Researcher: The binder covers a mostly helical face of a bacterial HPt domain-containing protein, where hydrophobic side chains lie among charged ones.

Target: MKYDLARLEAVAEGDKDFIVKVLKVFIVEVSKDIQKMQDAFKADEMLEISKLAHKIKPNLILLGLDQATSLCIRIEKNRLTPMPVATLIKQLNDLQASVAEVVEVLKSDFSLV

Starting minibinder: MKIKNMTKKERKFVKALKKIQKLADLMYELDKEAGVDDGDDDDDFYDEDYNDEFLETLLEYMLEDILNN

Computed backbone of the complex, before any changes:
Amino acid sequence: MKYDLARLEAVAEGDKDFIVKVLKVFIVEVSKDIQKMQDAFKADEMLEISKLAHKIKPNLILLGLDQATSLCIRIEKNRLTPMPVATLIKQLNDLQASVAEVVEVLKSDFSLV
Amino acid sequence: MKIKNMTKKERKFVKALKKIQKLADLMYELDKEAGVDDGDDDDDFYDEDYNDEFLETLLEYMLEDILNN
């Protein structure tokens, strides 16, 4: 599955407009934070990458993004168990691609702009 | 602005806040369960308020919708 909204739907209790607003915020804010992670990598700010991964992780879990969540957890752990720099950028690129794909599916499925 | 219209919009706002609080509680629990630091004593690394931006943006979207309807 590309996403799983069971958790969000439990909060929304049938309020589809609430769901749409949450998805719109997710698309804007999480995409921005992933770009900030890329910028932090370029600036050699490795701890900032882990902070940003920690920040977005609950949002990824909320939407049931299992692949993105797994990548995010590995990136967050870089603070404690550093990975090679080449591996880190691969993980960041994979996270960005995974989220971008889900964003396009969400836009299509919910007729978002 | 008529008193009746303020009361209706106030009721919508309270409902929005209740949903946002339910979402915040859920996201707090998800963060606790998915914690990475399972044994280290680095308790000052992450900012306590890191999720506020998402929820504040959501509130702004809901408020804008309420005020424009």

How should I read the outcomes?

Modeller: All structures and binding verdicts here come from computation, not experiment. Each mutant is compared with the template, the best design so far.

Researcher: What do L23Y and M27L do in the binder's first helix?

Modeller: The mutant comes out level in the prediction. Tyr23 keeps leucine's contacts with target Phe18 and Leu62, adds Leu8 and Val22, and hydrogen-bonds to Asn59. Leu27 reaches target Asn59 as well as Pro58. The extra contacts bring no evident gain.

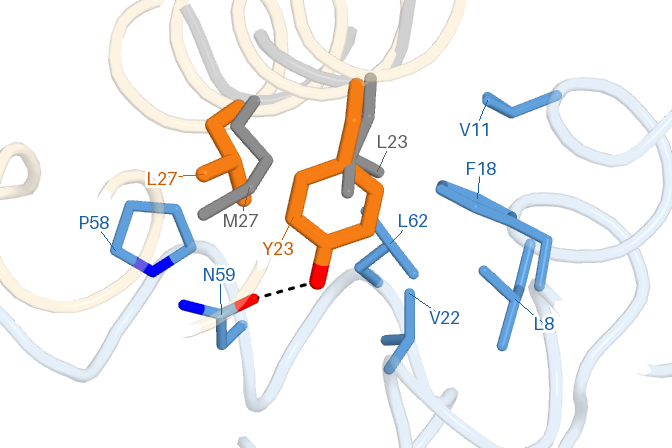
L23Y and M27L near target Phe18, Pro58, Asn59 and Leu62, with old side chains gray, new ones orange and target residues blue. These views use one predicted model apiece and draw its polar contacts as dashes; the text counts only contacts that most of the models share.

Researcher: And M27D with D31Y?

Modeller: That falls far behind in the prediction. Both original residues rest on target Pro58, but the mutant has no reliable docked position. A charge beside that nonpolar ring, or tyrosine's bulk, could be responsible.

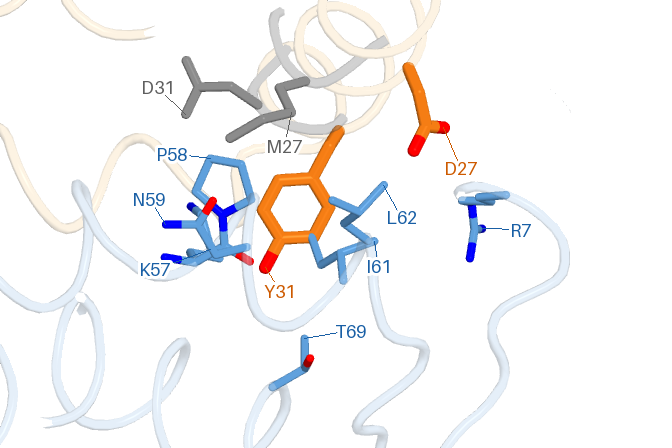
M27D and D31Y, overlaid on the earlier pose, near target Lys57, Pro58 and Asn59.

Researcher: What about Y46E in the loop and E53Y in the second helix?

Modeller: A weaker binder is expected. Tyr46 loses its packing on target Lys51 and His54 and its hydrogen bond to Glu76, while Glu53 loses its salt bridge to target Lys55. Neither replacement finds a stable contact.

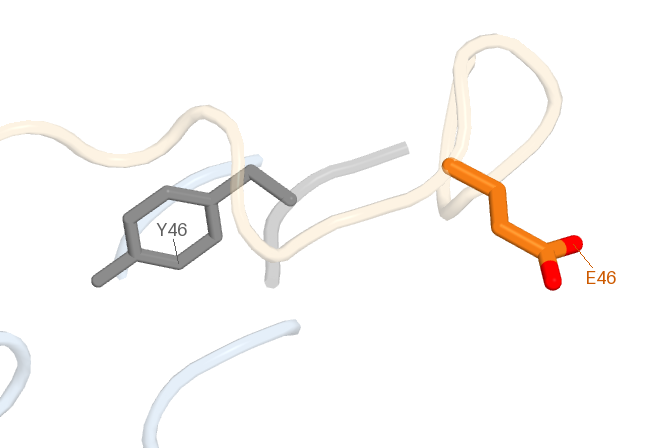
Y46E, with the old binder overlaid on the new pose and no target residue close enough to draw.

Researcher: Suppose Y46F accompanies M62F.

Modeller: Predicted binding is about unchanged. Phe46 still lies against target Lys51 and His54 without the Glu76 hydrogen bond, suggesting the ring matters more than the hydroxyl. Phe62, like methionine, covers target Phe18 and Lys21.

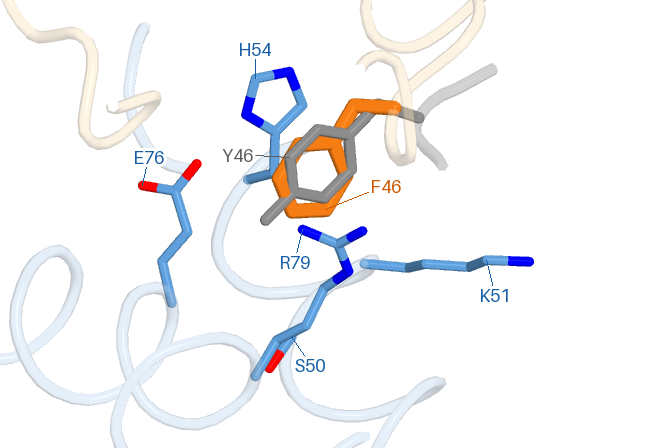
Y46F beside target Ser50, Lys51, His54 and Glu76.

Researcher: How do D31Q and Y61L fare, one in each helix?

Modeller: They come out ahead in the prediction, and this mutant becomes the template. Asp31 only rests on target Pro58, whereas Gln31 also hydrogen-bonds to Lys57 and to His54's side chain and backbone. Glutamine is longer and can both donate and accept hydrogen bonds, which plausibly helps. Leu61 trades target Lys24 and Val25 for Lys21, so the credit cannot be divided.

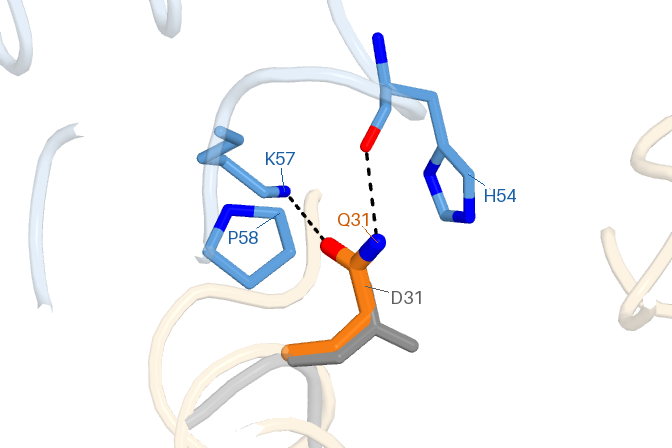
D31Q beside target His54, Lys57 and Pro58.

Researcher: What follows from D44E and D65S?

Modeller: The prediction hardly moves. Binder position 44, in the loop, makes no lasting contact either way. Ser65 gives up aspartate's salt bridge to target Lys21, so that pairing looks dispensable.

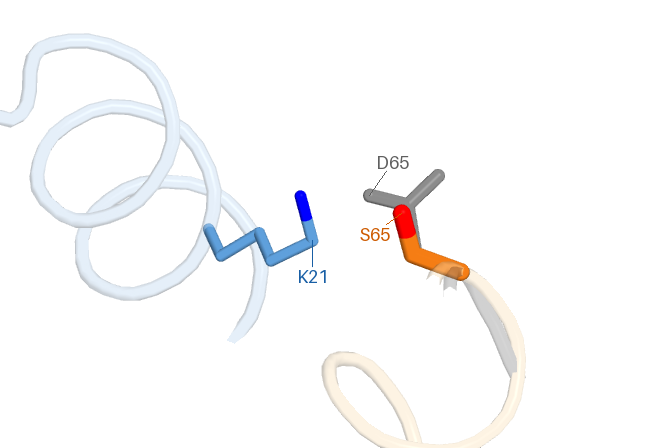
D65S beside target Lys21.

Researcher: And D65S with L30Y in the first helix?

Modeller: This mutant is expected to be a weaker binder. Ser65 again only grazes target Lys21. Tyr30 keeps leucine's contacts with target Arg7, Ile61 and Leu62 and adds Pro58, but binder Leu23 loses target Phe18 and binder Leu26 loses target Arg7. The larger ring may displace its neighbours.

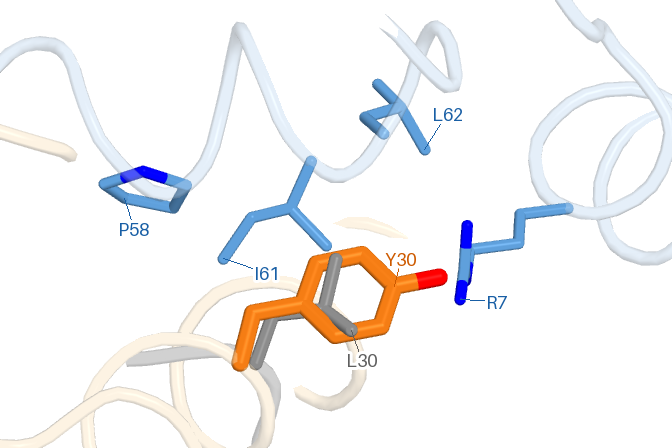
L30Y among target Arg7, Pro58, Ile61 and Leu62.

Researcher: What about M27F with M62L?

Modeller: They finish even with the template in the prediction. Phe27 extends from target Pro58 to Asn59 and Leu62, and Leu62 of the binder stays on target Phe18 and Lys21. Losses of packing at binder Leu23 and Leu26 may offset the additions.

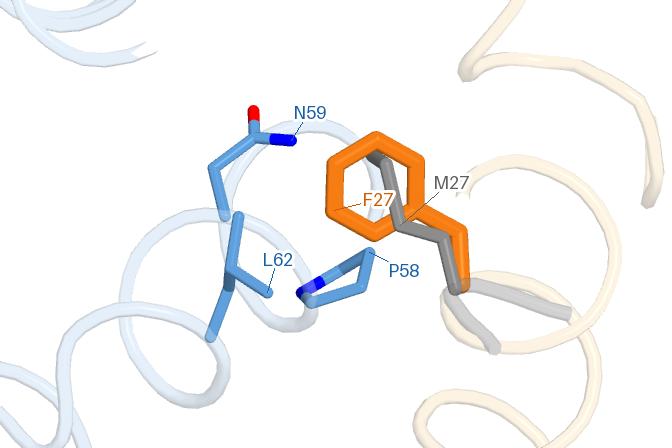
M27F beside target Pro58, Asn59 and Leu62.

Researcher: Back in the loop, what do D42Y and D49N do?

Modeller: A stronger binder is expected, and both edits join the template. Tyr42 exchanges aspartate's salt bridge to target Arg79 for packing and a hydrogen bond with His54. Binder Asp37 now pairs with target Arg79, and binder Val36 reaches target Ile73, so the loop may be better seated. Position 49 has no steady contact before or after, though removing its charge could contribute.

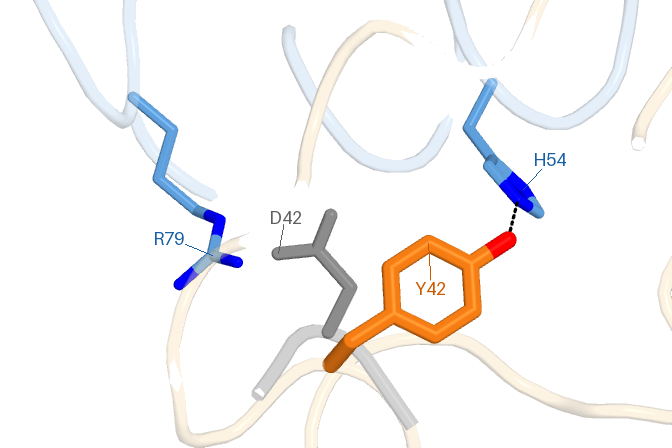
D42Y with target His54 and Arg79.

Researcher: How about E53L and L61E in the second helix?

Modeller: The prediction puts them far behind. Although near target Glu29 and Asp33, Glu53 forms salt bridges with Lys32 and Lys55, and leucine replaces neither. Glu61 barely reaches target Lys21, where leucine packs. Binder Tyr50 also leaves target His54 and Pro58.

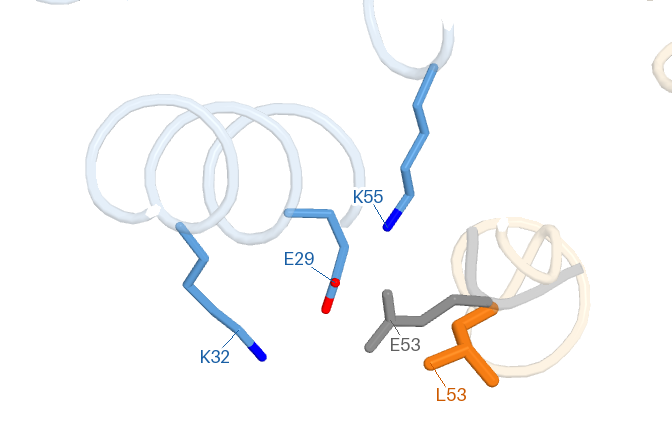
E53L near target Glu29, Lys32 and Lys55.

Researcher: And the loop edits D37G and G39Y?

Modeller: That mutant comes out behind in the prediction. Gly37 loses aspartate's salt bridge to target Arg79 and its packing on Glu76 and Leu80. Tyr39 finds no lasting contact where glycine skims the target. Moving a glycine may also change the loop's shape.

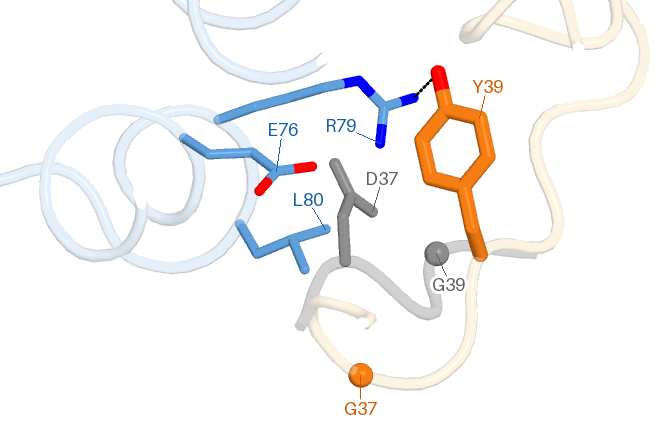
D37G and G39Y near target Glu76, Arg79 and Leu80.

Researcher: What happens when L30Y accompanies F45L?

Modeller: It is expected to be a much weaker binder. Tyr30 again adds target Pro58, while binder Leu23 and Leu26 shed contacts. In the loop, Leu45 holds target Leu47 and Arg79 but loses phenylalanine's contact with Lys51, possibly compounding the cost.

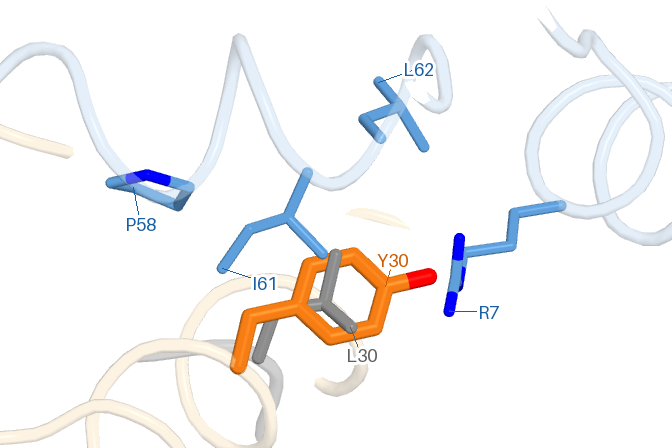
L30Y with target Arg7, Pro58, Ile61 and Leu62.

Researcher: And M27F with L30Y?

Modeller: Behind the template, in the prediction. Both rings reach target Pro58 and Leu62, but binder Leu26 comes away from target Arg7 and Val11, perhaps through crowding.

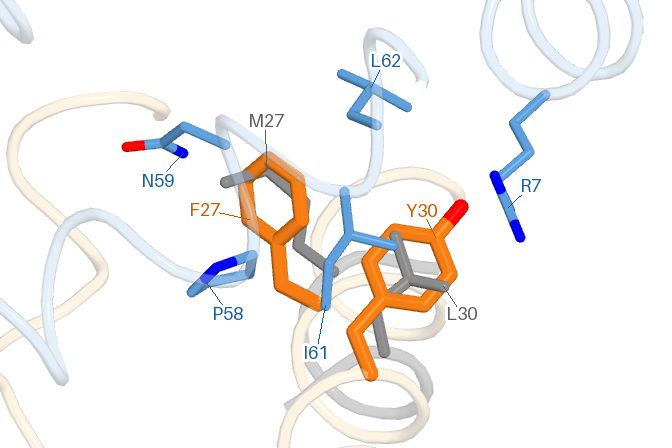
M27F and L30Y around target Arg7, Pro58, Ile61 and Leu62.

Researcher: What of L30Y with M62L?

Modeller: Predicted binding is much weaker. Binder Leu62 preserves methionine's contacts, so the size of the drop is unexplained. Tyr30 sits as before, and binder Leu26 loses target Arg7, as in every L30Y mutant. That implicates tyrosine, although it never appears alone.

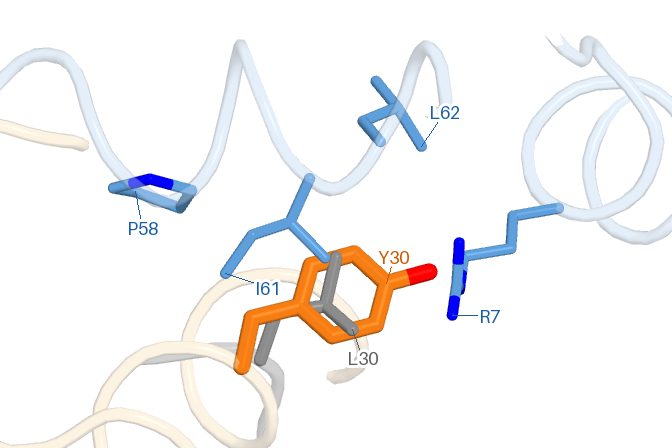
L30Y against target Arg7, Pro58, Ile61 and Leu62.

Researcher: How do E53N and L58M fare in the second helix?

Modeller: They land far behind in the prediction. Met58 retains leucine's contacts with target Phe18, Lys21, Val22 and Val25. Neutral Asn53 only brushes target Lys55, and both salt bridges disappear. Lost charge pairing would fit all the replacements of Glu53, though each has a companion edit.

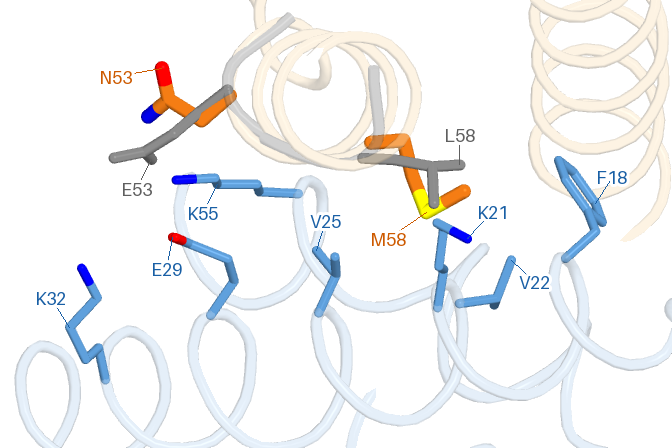
E53N and L58M near target Phe18, Val22, Val25, Lys32 and Lys55.

Researcher: And K22I with L26I in the first helix?

Modeller: Expected binding stays about the same. Both isoleucines touch target Val11, but position 22 loses its salt bridge to Glu13, and position 26 loses Arg7 and Leu62. The contacts don't explain this tolerance, which cautions against blaming L30Y's results on Leu26 alone.

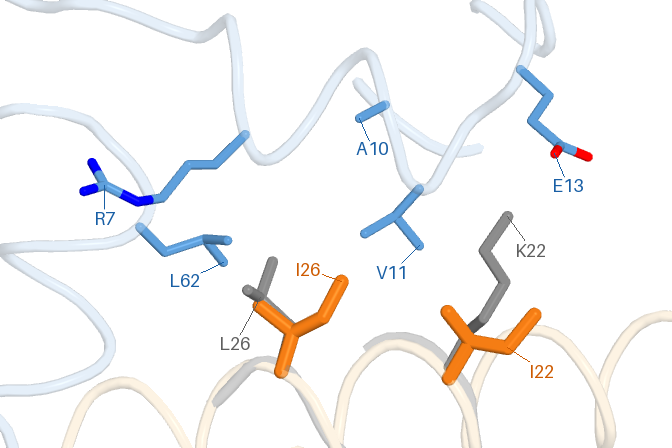
K22I and L26I near target Arg7, Val11, Glu13 and Leu62.

Researcher: Which design is best overall?

Modeller: The template carrying D31Q, D42Y, D49N and Y61L. It comes out far ahead of the start in the prediction, with a confidently modelled interface.

Final design: MKIKNMTKKERKFVKALKKIQKLADLMYELQKEAGVDDGDDYDDFYDENYNDEFLETLLELMLEDILNN

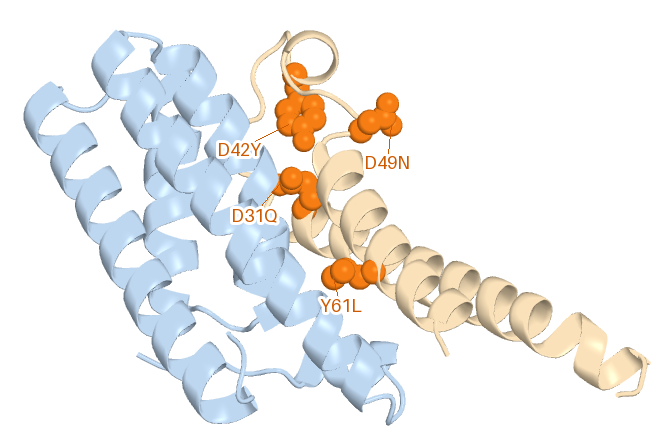
The final complex, with the target pale blue, the binder pale orange and side chains that differ from the start as orange spheres.

Researcher: What does this target want from a binder?

Modeller: The predictions favor hydrophobic side chains at binder positions 23, 26, 27, 30, 54, 58 and 62, covering the patch around target Phe18, Val25, Pro58 and Leu62. Positions 23, 27 and 62 accept aromatic rings without evident gain, while position 30 appears to prefer leucine to tyrosine.

Around target His54 and Lys51, they favor hydrogen bonding from binder Gln31 and Tyr42, with rings at positions 45 and 46. Acidic side chains seem most useful at binder position 53, facing target Lys32 and Lys55, and at 37, facing Arg79. The edits to avoid, judging from paired changes, are those that remove these charges, put tyrosine at 30 or 31, or place an acid at the packing positions 27, 46 or 61.